The binder, an antibody Fv, covers a surface of an SRPBCC domain-containing protein from an Acidimicrobiia bacterium where an exposed loop lies between strand residues and a helix with an acidic beginning. All structures and changes in binding described here are computed predictions, not measurements.

Target: MKVVDSPRGVARLVGDVSASPLEVYRYFTDPELLTTWWPEQASVDERADGLYEFAWPGQDVRLVGQFIVTDPGRRLVFTWSFTHEPLPPSTVDIGFEEAGGGTRLTIEHTHGDDPDERQGYVDGWKHFVERLRGVLSDD

Starting Fv: VH: EVQLQQSGPDLVKPGASVKISCKTSGYLFMFYTMHWVKQSHGKSLEWIGGIDPYDGETSYNQKFKDKATMTVDKSSSTGYMELRSLTSEDSAVYYCTRNLGMFVRPSKFAYWGQGTLVTVSS VL: DIQMTQTTSSLSASLGDRVTITCSASQGINNRLNWYQQKPDGTVKLLIYYTSNLLSGVPSRFSGSGSGTDYSLTISNLEPEDIATYYCQQYNNYPLTFGGGTKLEIK

Numbering is sequential along each chain, and binder residues are marked VH or VL. At the start, the target's His84–Leu87 loop is held between the heavy chain and CDR-L2. CDR-H1 reaches the target's Trp56, Gln59 and Val61, while CDR-H3 and the light chain meet its acidic Asp113–Glu117 stretch.

## VL Y91W

The first mutant, VL Y91W, is a better predicted binder than the starting design. In CDR-L3, VL Tyr91 hydrogen-bonds to the target's Asp114; the tryptophan gives up that bond and lies against Asp114, Pro115 and Asp116. Its broader ring may cover this stretch better, but the heavy chain also adjusts. VH Gly26 and Phe29 gain backbone hydrogen bonds to the target's Gln59, and VH Phe31 reaches His127, while VH Arg98 and Met102 lose hydrogen bonds to the His84 loop. The gain therefore need not be local. This mutant becomes the running best.

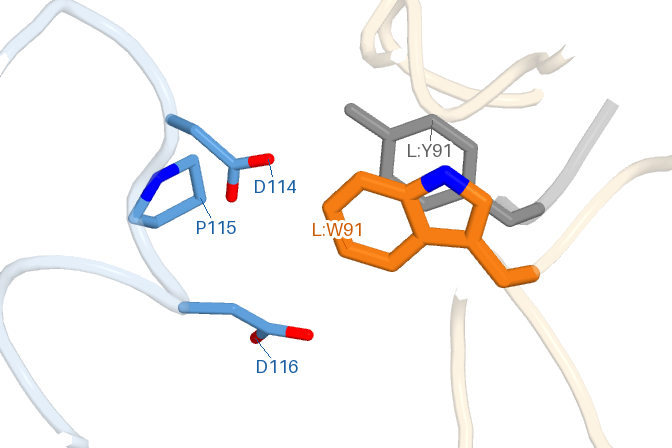
VL Y91W beside target Asp114, Pro115 and Asp116, with the old side chain gray, the new one orange and target residues blue. Each close-up shows one of several predicted models, with close polar atoms joined by dashes; the text goes by what most predictions agree on, which may be fewer bonds.

## VH F31L and VL Y50L

Combining VH F31L with VL Y50L has a strongly negative predicted effect, and both are dropped. In the running best, VH Phe31 of CDR-H1 rests on the target's His127, and VL Tyr50 of CDR-L2 covers Asp113, Asp114 and Pro115. The mutant has no reliable pose from which to read new contacts. Leucine lacks the flat face that an aromatic ring offers to histidine or proline, so either replacement could be responsible.

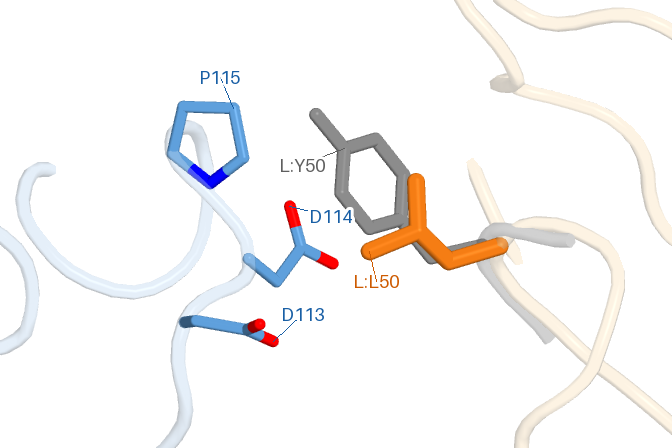
VL Y50L with target Asp113, Asp114 and Pro115.

## VH R98L and VH L100Y

With R98L and L100Y in CDR-H3, the Fv ranks far worse, so neither is kept. VH Arg98 forms a salt bridge with the target's Glu85, and VH Leu100 sits against Pro86 and Leu87. Leucine cannot balance the glutamate's charge, and tyrosine may crowd the loop. Both explanations are tentative, since the mutant cannot be placed with confidence.

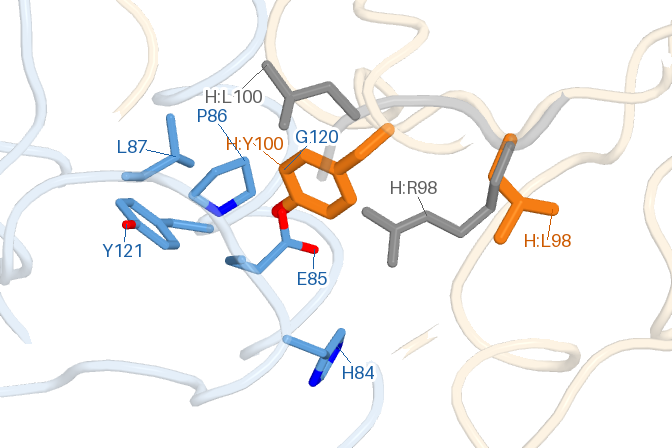
VH R98L and L100Y, laid onto the earlier design's pose, with target His84–Leu87, Gly120 and Tyr121.

## VH G101Y

The CDR-H3 replacement G101Y is predicted to bind far better. VH Gly101 only grazes the target's Glu85, whereas the tyrosine packs against Leu87, Asp114, Asp116 and Glu117 and hydrogen-bonds to Asp114. It appears to fill vacant space between the loop and the start of the helix, with a ring suited to the leucine and a hydroxyl suited to the acidic surroundings. VH Val104 also gains contact with Gln119, while VH Tyr32 loses its packing on Glu85 and VL Trp91 its packing on Asp114. Tyr101 joins Trp91 in the running best.

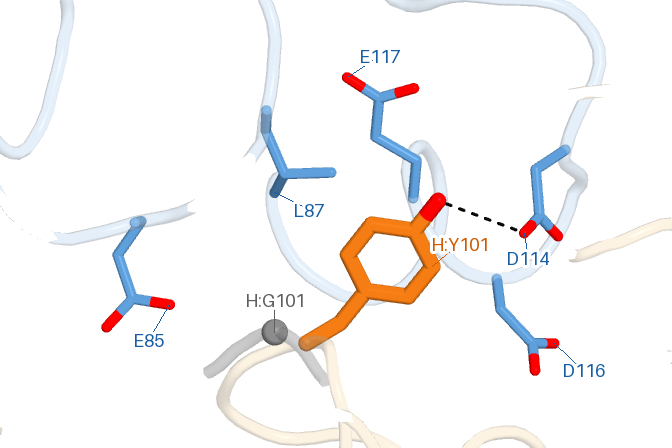
VH G101Y among target Glu85, Leu87, Asp114, Asp116 and Glu117.

## VL Y49N

VL Y49N, in the framework just before CDR-L2, gives a much poorer predicted binder and is discarded. VL Tyr49 only brushes the target's Leu87 and Asp114, and the asparagine instead brushes His84. Such light contacts do not explain so large a loss. The change of neighbors suggests that the Fv has shifted, perhaps because the ring supports the surrounding binding loops.

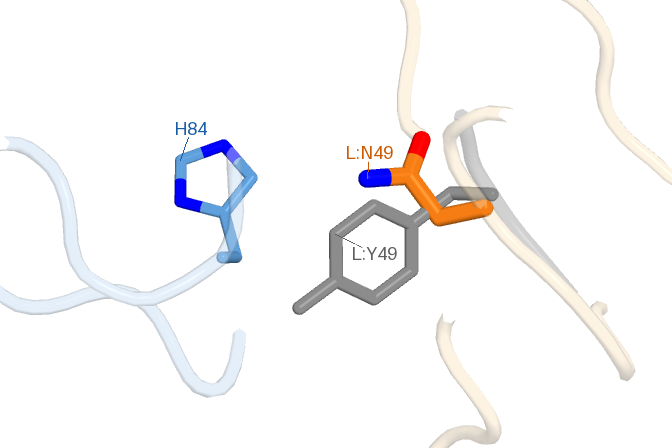
VL Y49N near target His84, with the old binder laid onto the new pose.

## VH G26A and VH Y32F

The mutant carrying G26A and Y32F in CDR-H1 ranks better. VH Ala26 keeps the glycine's backbone hydrogen bond to the target's Gln59 and adds packing against His84. VH Phe32, like the tyrosine before it, makes only marginal contact with Glu85. The added methyl group could help, as could shedding a hydroxyl that no longer bonds to the target, but this comparison cannot separate them. Both replacements are carried forward.

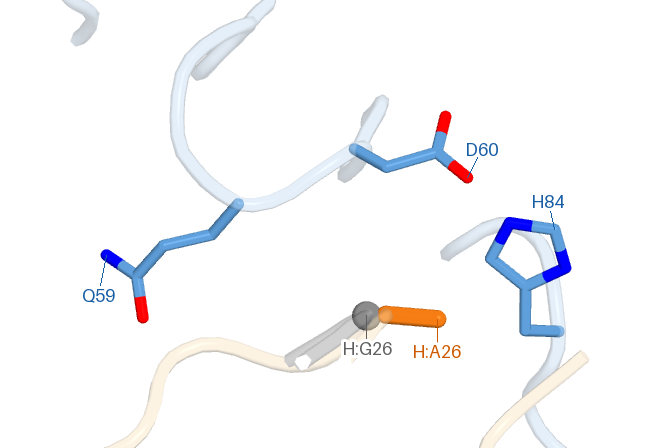
VH G26A with target Gln59, Asp60 and His84.

## VL L55A and VL S56E

For L55A together with S56E in CDR-L2, the predicted effect is strongly negative, and the running best stands. VL Leu55 and Ser56 both lie against the target's Pro86, and the serine hydrogen-bonds to that proline's backbone through both its main chain and its side chain. No dependable pose emerges for the mutant. Alanine would shrink the hydrophobic contact, while glutamate would put a longer, negative side chain in place of a hydrogen-bond donor; either could loosen the hold on the loop.

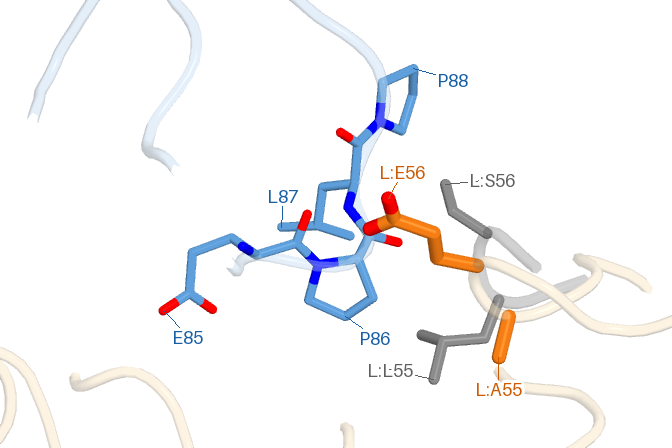
VL L55A and S56E, laid onto the earlier design's pose, with target Glu85–Pro88.

## VH R98H and VH Y101R

Pairing R98H with Y101R in CDR-H3 yields a far poorer predicted binder, which is set aside. Histidine is shorter than VH Arg98 and mostly neutral, so it is unlikely to preserve the salt bridge to the target's Glu85. Arginine at VH 101 would complement the charge of Asp114, Asp116 and Glu117, but sacrifices the ring against Leu87. The pose is uncertain and the two effects are confounded, though this is another loss in a mutant lacking Arg98.

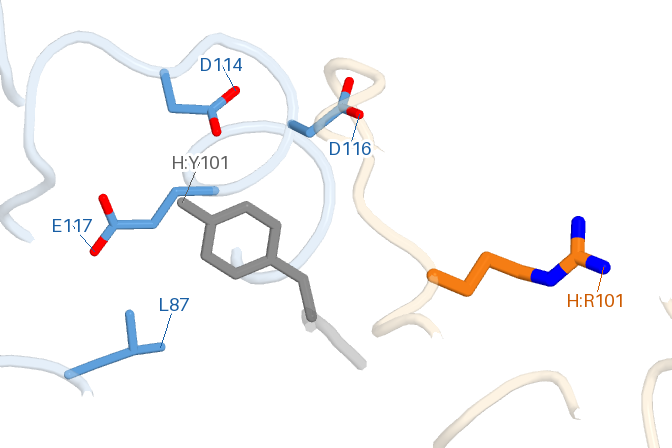
VH Y101R, laid onto the earlier design's pose, with target Leu87, Asp114, Asp116 and Glu117.

## VH A26G

Restoring glycine with VH A26G leaves predicted binding about the same. The packing against the target's His84 disappears, while the backbone hydrogen bond to Gln59 remains. The methyl group thus seems to contribute little, which indirectly points to Y32F as the more useful part of the earlier pair, although its contacts do not show why. The running best retains Ala26.

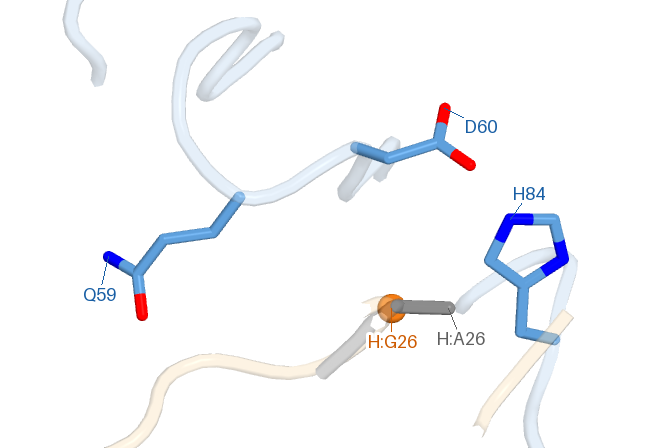
VH A26G with target Gln59, Asp60 and His84.

## VL W91Y

The reversion VL W91Y also ranks about level with the running best. By now VL Trp91 only skims the target's Asp114 and Asp116, and tyrosine does likewise. VH Ser107 loses a hydrogen bond to Asp116, while VH Pro106 gains packing there and VL Tyr49 against Asp114. Tryptophan's early advantage seems to depend on context, possibly because VH Tyr101 now covers the same stretch. Trp91 stays.

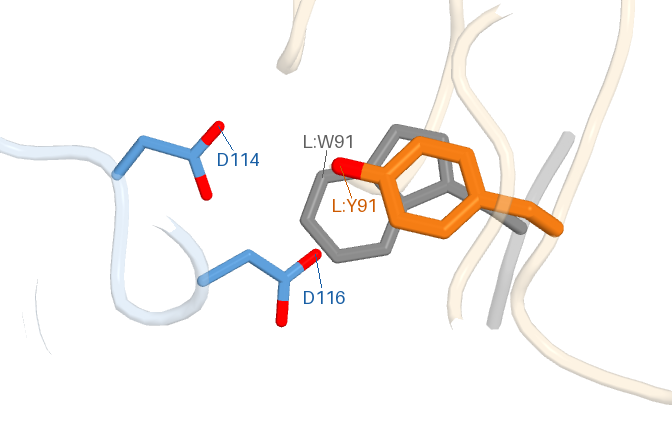
VL W91Y beside target Asp114 and Asp116.

## VH Y27H

VH Y27H, in CDR-H1, is predicted to bind much worse and is not adopted. VH Tyr27 lightly touches the target's Gln59, Val61 and Glu85, and histidine keeps only the slight contact with Gln59. Next door, VH Ala26 loses both its backbone hydrogen bond to Gln59 and its packing on His84. New packing of VH Leu100 on Pro86 and VL Trp91 on Pro115 does not compensate. The larger tyrosine ring probably holds CDR-H1 in a shape that presents its backbone to the target.

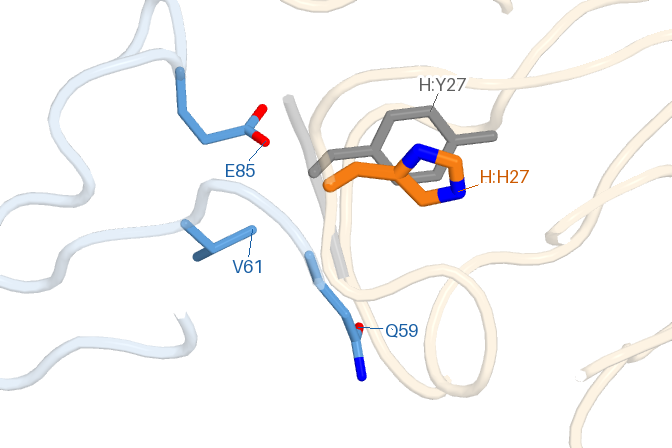
VH Y27H with target Gln59, Val61 and Glu85.

## VH F29W and VH L100I

Together, VH F29W and L100I rank far worse, and both are left behind. VH Phe29 bonds to the target's Gln59 through its backbone, so a bulkier ring might act indirectly by distorting CDR-H1. VH Leu100 packs against Leu87, where isoleucine, branching closer to the main chain, might fit less well. With no trustworthy pose for this double mutant, the cause remains open.

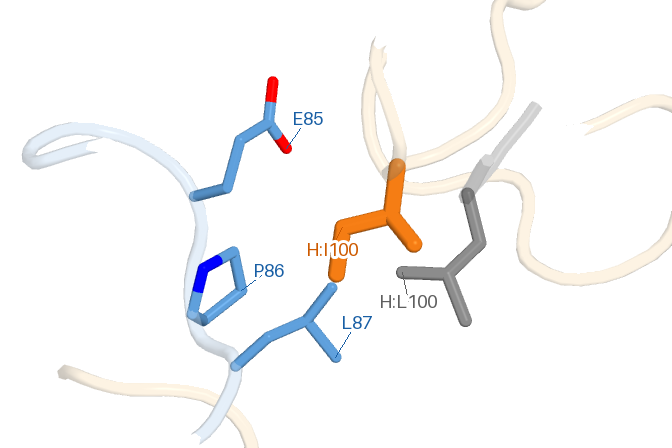
VH L100I with target Glu85, Pro86 and Leu87.

## VH Y101S and VH F103Y

The predicted effect of Y101S with F103Y in CDR-H3 is strongly negative, leaving the running best unchanged. Serine keeps a hydroxyl but has neither the reach nor the ring with which VH Tyr101 spans the target's Leu87 and Asp114. VH Phe103 lies along the helix against Asp123, Gly124, His127 and Phe128, where an added hydroxyl might be buried without a partner. The mutant's placement is unresolved, and losing Tyr101 alone could account for the result.

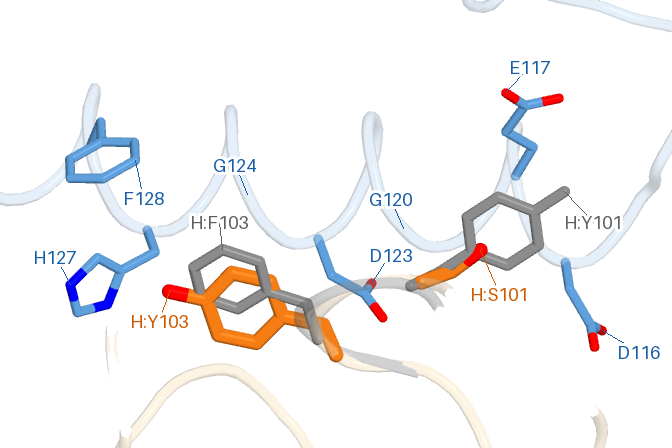
VH Y101S and F103Y with target Asp116, Glu117, Gly120, Asp123, Gly124, His127 and Phe128.

## VH Y101G and VL W91Y

Reverting both VH Y101G and VL W91Y makes a far poorer predicted binder, which is not kept. Glycine has no side chain to replace the packing of VH Tyr101 or its hydrogen bond to the target's Asp114, and the mutant has no convincing pose. Since W91Y alone makes little difference, the loss most likely comes from position 101, in agreement with the large gain from G101Y.

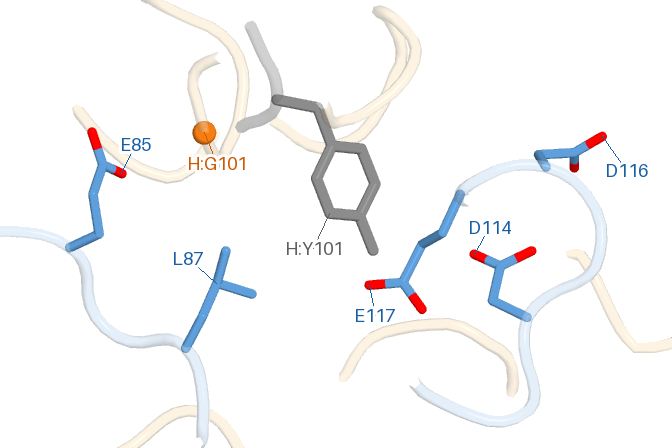
VH Y101G with target Glu85, Leu87, Asp114, Asp116 and Glu117.

## What the target favors

The best design overall carries VH G26A, Y32F and G101Y with VL Y91W. It is predicted to bind far better than the starting Fv, with a confidently modelled interface.

Final Fv: VH: EVQLQQSGPDLVKPGASVKISCKTSAYLFMFFTMHWVKQSHGKSLEWIGGIDPYDGETSYNQKFKDKATMTVDKSSSTGYMELRSLTSEDSAVYYCTRNLYMFVRPSKFAYWGQGTLVTVSS VL: DIQMTQTTSSLSASLGDRVTITCSASQGINNRLNWYQQKPDGTVKLLIYYTSNLLSGVPSRFSGSGSGTDYSLTISNLEPEDIATYYCQQWNNYPLTFGGGTKLEIK

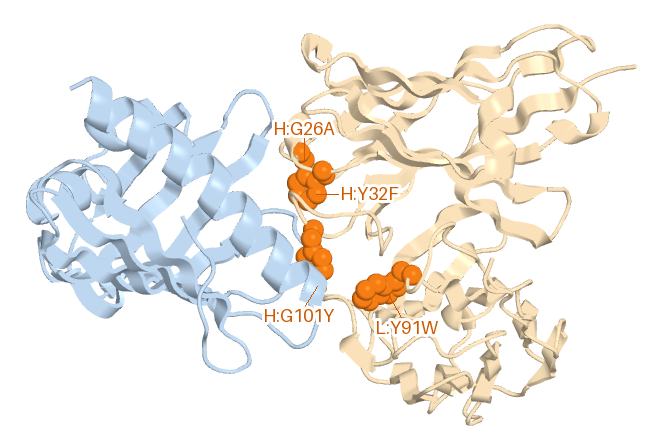
The final complex, with the target pale blue, the binder pale orange and the side chains that differ from the start as orange spheres.

The predictions most clearly favor tyrosine at VH 101, bridging the target's Leu87 and its acidic stretch with a ring and a hydrogen bond. Around it, VH Arg105 and Lys108 supply positive charge to Asp116, with Lys108 also reaching Asp114, and VL Tyr50 covers Asp113–Pro115. The target's His84 loop is met by VH Arg98 at Glu85, VH Leu100 at Leu87, and VH Tyr111 with VL Leu55 and Ser56 at Pro86. The helix near His127 and Phe128 takes the aromatic rings of VH Phe31 and Phe103. Support for these surrounding positions comes from modelled contacts and, for some, from paired replacements, so their individual importance is less certain.

The predictions also favor keeping VH Tyr27 and VL Tyr49, where smaller polar replacements cost heavily despite light direct contact, and preserving the CDR-H1 backbone bonds to the target's Gln59. Phenylalanine may be preferable at VH 32, while VH 26 accepts glycine or alanine and VL 91 either tyrosine or tryptophan once Tyr101 is present. They argue against stripping away the aromatic rings, removing the charge opposite Glu85, or disturbing the close fit around Pro86 and Leu87.